Student: A histidine sits midway along a helix of this DUF6966 domain-containing protein from Micrococcales, and a 94-residue minibinder lies against it.
The target sequence is: MSTKPRTVEAARTEILSAIAEVRAAARLGRDEQRAHTADWLDGLFADVSDRRGLREASAQGLTLYRGGMGSFRDVGYAAAGHAVDRLYAALRRGRSWFLRNS
The starting binder is: MRFYLYQQERPARRGGGVVYELWASSYDERGRPLMPVGVGRFPRPLSEEEIEVLRLYFLELLASGEVRSLEEFGEIVSRVPLEVLRREAARFRR

This is the structural model for those sequences.
Amino acid sequence: MSTKPRTVEAARTEILSAIAEVRAAARLGRDEQRAHTADWLDGLFADVSDRRGLREASAQGLTLYRGGMGSFRDVGYAAAGHAVDRLYAALRRGRSWFLRNS
Amino acid sequence: MRFYLYQQERPARRGGGVVYELWASSYDERGRPLMPVGVGRFPRPLSEEEIEVLRLYFLELLASGEVRSLEEFGEIVSRVPLEVLRREAARFRR
């Protein structure tokens, strides 16, 4: 089930799927802030079509995981923990220079 | 500027306790969602009236030029005494 993307489009698709999981977990846990964050993240990747764009959007998304936003990983319900960790991994893969365009 | 304020209770992971956060969500000129901005943290939940006082205060500060963004507003909110906010909210009717 775990398949690492090899193309820009596959990596973008995995990121969008992870964002959807975050949104679903946030709604289940009534976590309005994380649901709104998912909306912002969708916007970051909406127009991504090449490696440079994917890397830039992924870098912006990764700012959620720095110290000033340390609470993004610190969730009080299990579904959100998995979703947040999945998204982190997907965003890190979106930073790869080795993804093929196409 | 289109934005809205909302409050979110944040459970402590362990040891009990609750943190009350006020957040703002807004949109750019093309209608795209912007990253939510933390406006304040409070030792108790704010009432709907208190949140509305803060919303109107932000609009006043924007109009006067004292703030240019929700991030700048959050710095001002950190210095608002809760007793002042409660008093202003008590005068507010819906």
């Amino acid at each position: 089930m775990s398949t690492k993307p090899r193309t820009v489009e596959a990596a973008r698709t995995e990121i969008l799927s992870a964002i959807a999981e975050v949104r679903a977990a946030a709604r289940l846990g009534r976590d309005e802030q994380r649901a709104h964050t998912a909306d912002w993240l969708d916007g970051l990747f909406a127009d991504v079509s090449d490696r440079r764009g994917l890397r830039e959007a992924s870098a912006q998304g990764l700012t959620l995981y720095r110290g000033g936003m340390g609470s993004f990983r610190d969730v009080g319900y299990a579904a959100a923990g998995h979703a947040v960790d999945r998204l982190y991994a997907a965003l890190r893969r979106g930073r790869s220079w080795f993804l093929r365009n196409s | 500027m289109r934005f809205y304020l909302y409050q979110q209770e944040r459970p402590a992971r362990r040891g009990g306790g609750v943190v009350y956060e006020l957040w703002a969500s807004s949109y750019d000129e093309r209608g795209r969602p912007l990253m939510p901005v933390g406006v304040g943290r409070f030792p108790r939940p704010l009432s709907e009236e208190e949140i509305e006082v803060l919303r109107l205060y932000f609009l006043e500060l924007l109009a006067s030029g004292e703030v240019r963004s929700l991030e700048e507003f959050g710095e001002i909110v950190s210095r608002v005494p809760l007793e002042v906010l409660r008093r202003e909210a008590a005068r507010f009717r819906r």
What surrounds that histidine?

Tutor: Target His36 shares its helix with Glu32, Gln33 and Trp40, and the binder meets them with strands and a loop. All structures and binding effects here are computed, with no experimental test.

Student: The first trial edits the binder with Gln8→Asn + Met35→Arg. What do the old residues touch?

Tutor: Gln8 hydrogen-bonds to target Asp31 and the backbone of Glu32 and Gln33; Met35 rests on target Trp40 and Leu64. The variant is a poorer predicted binder, with no reliable placement. Asparagine may fall short of those bonds, and arginine may suit the nonpolar patch badly.

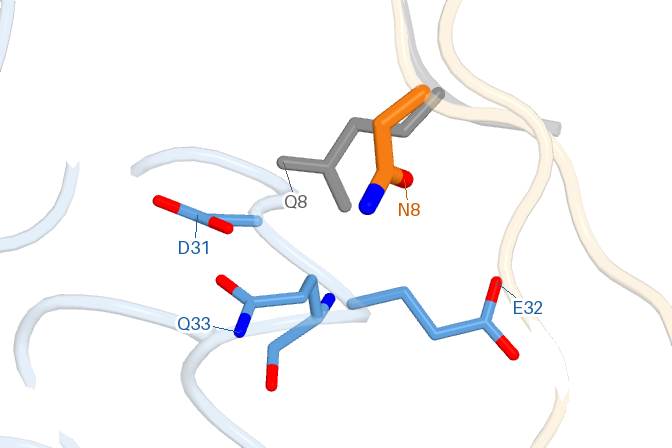
Gln8→Asn on the parent's pose near target Asp31, Glu32 and Gln33, with the old side chain gray, the new orange and the target blue. Here and below, any dashes link polar atoms that lie close in one sampled model; the text counts only contacts that most of the models share.

Student: What about Tyr6→Arg + Arg13→Asp?

Tutor: Tyr6 lies against target Glu32, Gln33 and His36, while Arg13 forms a salt bridge with target Asp74. This scores below the parent, the best design so far, and its pose is uncertain. Lost ring packing or repulsion between aspartates could contribute.

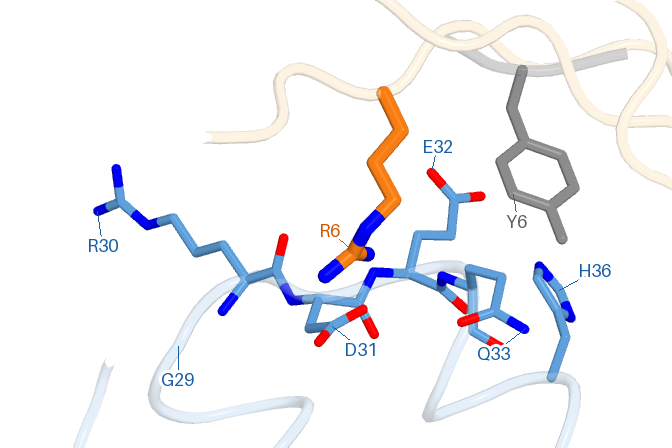
Tyr6→Arg on the parent's pose, near target Glu32, Gln33 and His36.

Student: And Glu75→Arg?

Tutor: Glu75, in the binder's second helix, has no steady target contact. Predicted binding is essentially unchanged, so the parent stays. Arginine finds no lasting partner either.

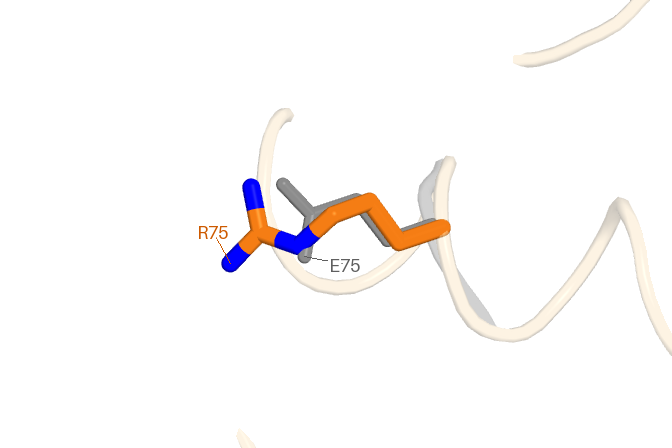
Glu75→Arg, with no target residue nearby.

Student: How does Gln8→Ile + Pro36→Arg fare?

Tutor: Gln8 makes its hydrogen bonds, and binder Pro36 nestles against target His36 and Thr37. The pair is computed to be strongly unfavorable, with no dependable pose. Isoleucine's side chain cannot hydrogen-bond, and arginine may crowd the helix.

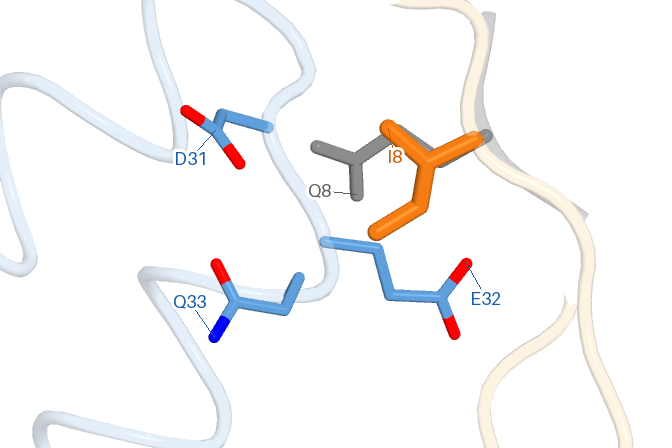
Gln8→Ile on the parent's pose, beside target Asp31, Glu32 and Gln33.

Student: And Tyr6→Arg + Gln8→Pro?

Tutor: Both old residues reach from the first strand to target Glu32 and Gln33. The variant scores far below the parent and cannot be placed confidently. Beyond removing both side chains, the edits may distort the strand, since proline lacks a backbone NH.

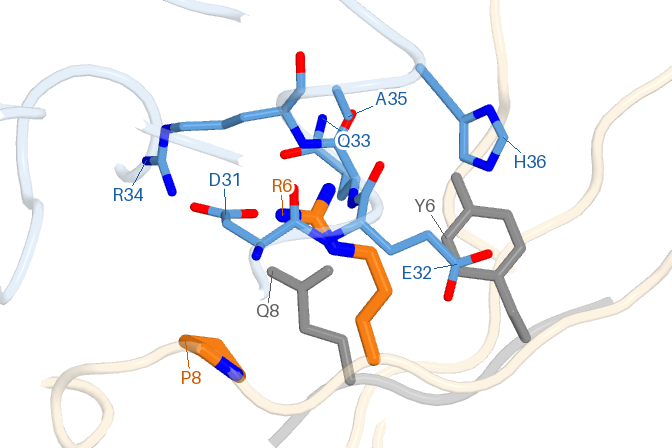
Tyr6→Arg + Gln8→Pro on the parent's pose, along target Asp31 through His36.

Student: What happens with Pro33→Trp + Pro36→Gln?

Tutor: In the binder's loop, Pro33 touches target Asp39, and Pro36 touches target His36 and Thr37. Replacing both is predicted to diminish binding greatly, leaving the pose unresolved. The compact, rigid prolines probably help shape the loop to the helix.

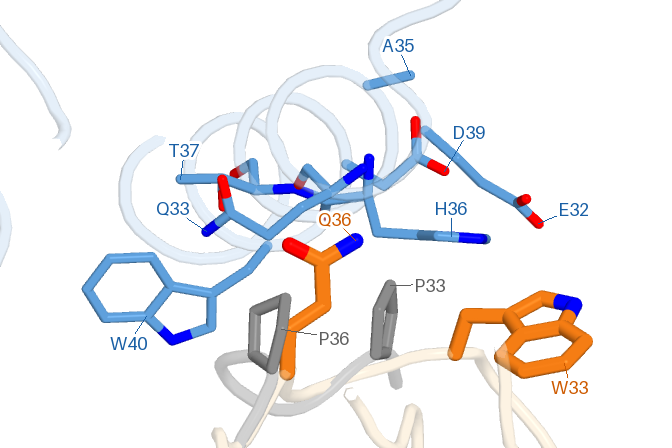
Pro33→Trp + Pro36→Gln on the parent's pose, near target His36, Thr37, Asp39 and Trp40.

Student: Next is Tyr4→Glu + Leu70→Tyr.

Tutor: Tyr4 leans on target His36 and hydrogen-bonds to it; Leu70, in the second helix, has no steady target contact. This is a poorer predicted binder, without a trustworthy pose. Target Glu32 might repel the glutamate, or the new tyrosine might disturb the fold.

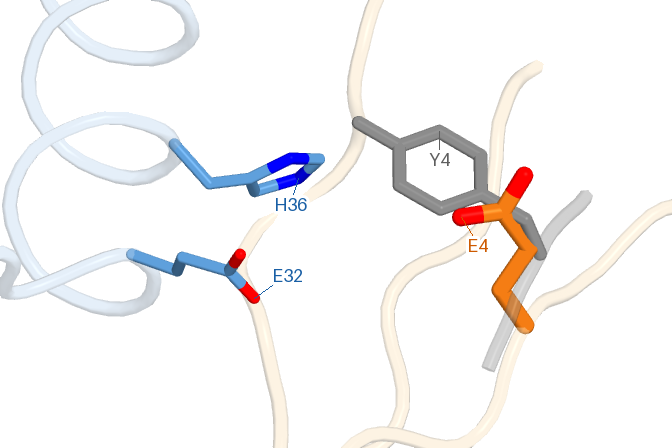
Tyr4→Glu beside target Glu32 and His36.

Student: What does Tyr6→Asn do alone?

Tutor: It removes the ring covering target Glu32, Gln33 and His36, and is computed to be unfavorable. No clear pose emerges. A small amide presumably cannot cover that surface.

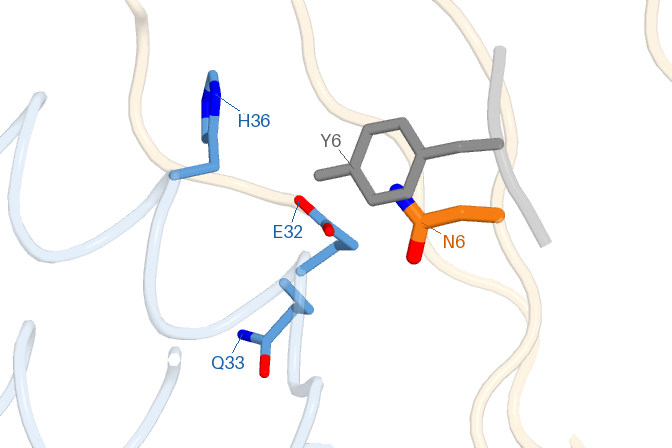
Tyr6→Asn near target Glu32, Gln33 and His36.

Student: And Ser25→Asn + Arg41→Gln?

Tutor: Ser25, on the second strand, touches target His36; Arg41, on the third, has no steady target partner. The pair is predicted to boost binding, and the variant becomes the parent. Asn25 still meets His36, and Gln41 reaches target Met69. Binder Tyr27 and Pro33 now press against His36, and the binder's Leu34 backbone hydrogen-bonds to it, while Tyr4 and Tyr6 let go of it. That rearranged grip may explain the gain, though neither edit is isolated.

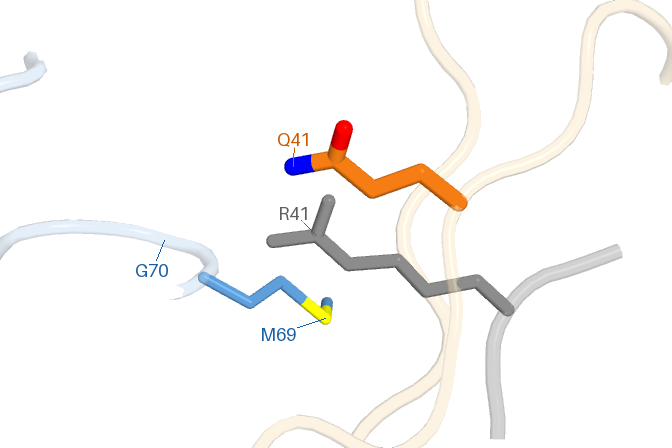
Arg41→Gln beside target Met69 and Gly70.

Student: What about Leu54→Phe + Leu56→Arg?

Tutor: Both leucines sit in the binder's first helix without steady target contact. The variant scores above the parent and replaces it. The new residues also stay off the target, so contacts do not explain this.

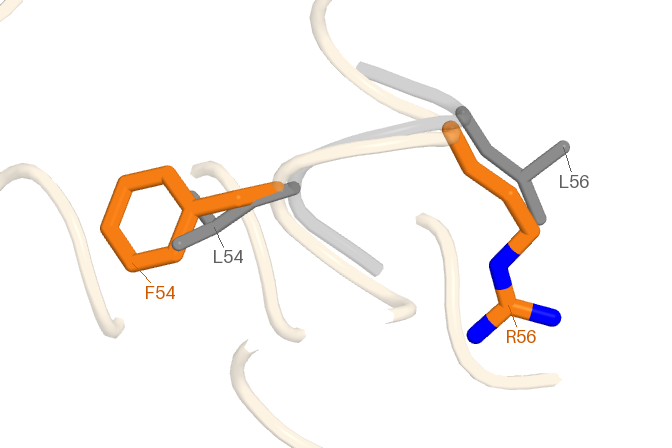
Leu54→Phe + Leu56→Arg, with no target residue nearby.

Student: And Glu75→Arg on this parent?

Tutor: Glu75 still lacks a steady target partner. The edit is again computed to be about neutral and is left behind, with arginine equally unengaged.

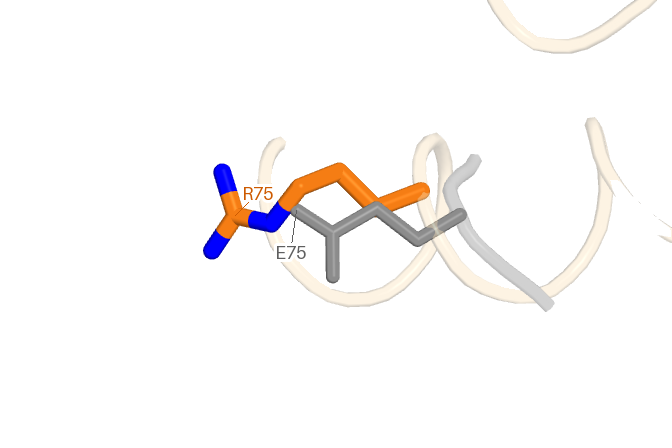
Glu75→Arg, with no target residue close enough to draw.

Student: How about Glu21→Ser + Leu22→Phe?

Tutor: On the second strand, Glu21 rests against target Met69, which Leu22 only grazes. This is a much poorer predicted binder, and its placement is doubtful. Serine may lose the methionine contact, or phenylalanine may disrupt local packing.

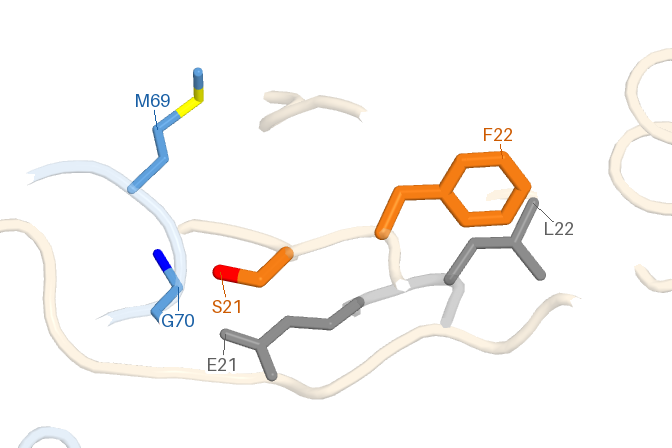
Glu21→Ser + Leu22→Phe near target Met69 and Gly70.

Student: And Val80→Asn?

Tutor: Val80 lies in a binder loop with no persistent target contact. The variant is a better predicted binder and becomes the parent. Asn80 makes no such contact either, so the interface offers no explanation.

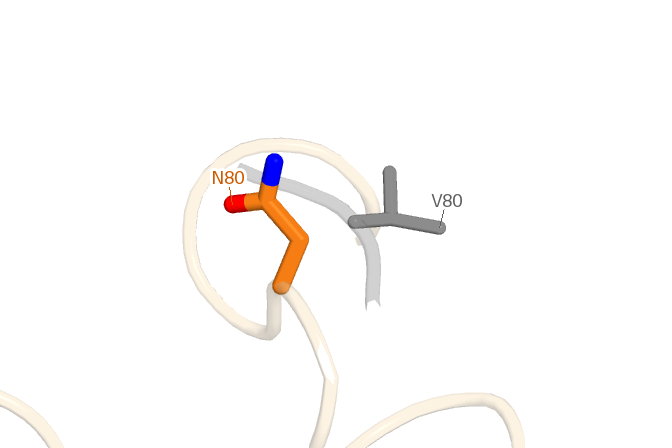
Val80→Asn, with no target residue nearby.

Student: What follows from Tyr6→Gln + Arg10→Lys?

Tutor: Tyr6 now covers target Glu32 and Gln33, and Arg10 lies against target Asp74. The pair scores far below the parent. Gln6 keeps both neighbors and hydrogen-bonds to the Gln33 backbone, but Lys10 merely brushes target Gly70, Ser71 and Asp74. Binder Tyr4 loses a hydrogen bond to Glu32, and Gln8 loses both of its bonds to the target backbone. Those losses plausibly outweigh the new bond.

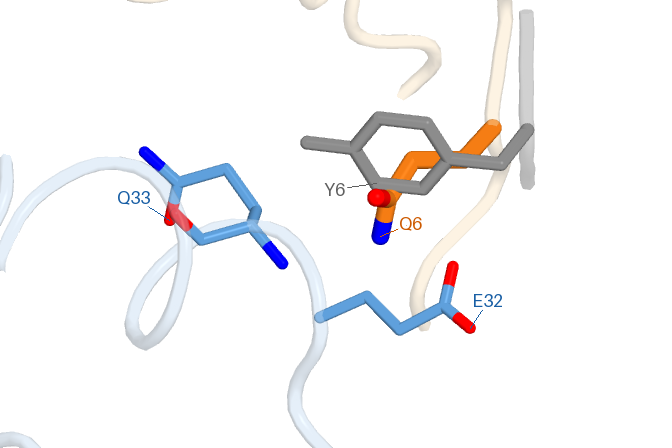
Tyr6→Gln beside target Glu32 and Gln33.

Student: And Tyr6→Arg by itself?

Tutor: Swapping that same ring on target Glu32 and Gln33 is predicted to diminish binding. Arg6 hardly reaches them, and the binder shifts. Binder Tyr4 and Leu34 lose their hydrogen bonds to the target, and Trp23 leaves target Gly70. Binder Arg10 gains a salt bridge and a backbone hydrogen bond with target Asp74, but approaches the like-charged target Arg34. The flat ring seems to help hold the pose.

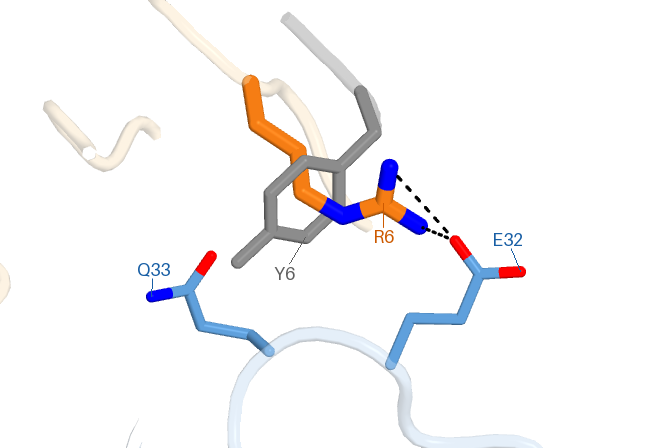
Tyr6→Arg beside target Glu32 and Gln33.

Student: What about Trp23→Lys?

Tutor: Trp23, on the second strand, spans target Gln33 and Gly70. Its replacement is computed to be highly unfavorable, with no convincing pose. A thin, charged lysine probably cannot bridge the target's helix and loop as the broad indole does.

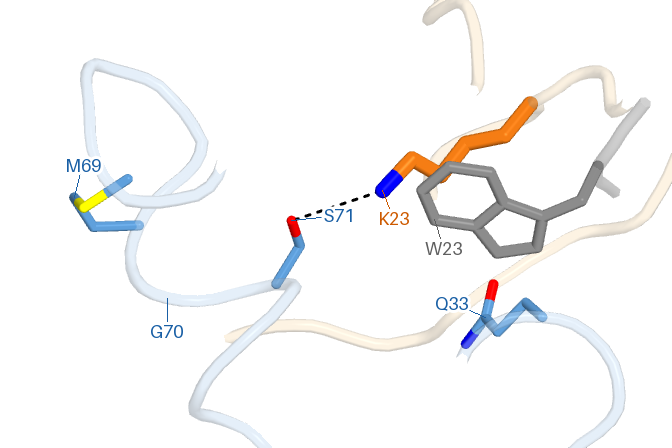
Trp23→Lys near target Gln33, Met69, Gly70 and Ser71.

Student: Which design is best overall?

Tutor: The one carrying Ser25→Asn + Arg41→Gln + Leu54→Phe + Leu56→Arg + Val80→Asn. It scores far above the start, with a confidently predicted interface.
Its sequence is: MRFYLYQQERPARRGGGVVYELWANSYDERGRPLMPVGVGQFPRPLSEEEIEVFRRYFLELLASGEVRSLEEFGEIVSRNPLEVLRREAARFRR

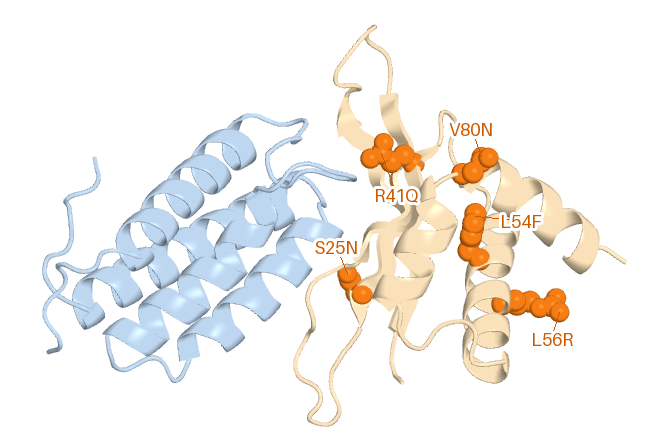
The final complex, with the target pale blue, the binder pale orange and the changed side chains as orange spheres.

Student: So what does this target want from a binder?

Tutor: The predictions favor aromatic rings at binder positions 6 and 23, against target Gln33; single edits support both. They also favor the neutral amides Asn25 and Gln41, tried only together. In the final model, Asn25 touches target His36 and hydrogen-bonds to target Glu32, while Gln41 meets target Met69.

Paired edits suggest, less directly, keeping the binder's Gln8 and Tyr4 for hydrogen bonds around target Asp31 to Gln33, Pro33 and Pro36 against the helix, Met35 on target Trp40 and Leu64, Glu21 on target Met69, and Arg10 and Arg13 beside target Asp74. The predictions argue against trading the rings for small polar or flexible charged side chains, and against bulky replacements for the loop prolines.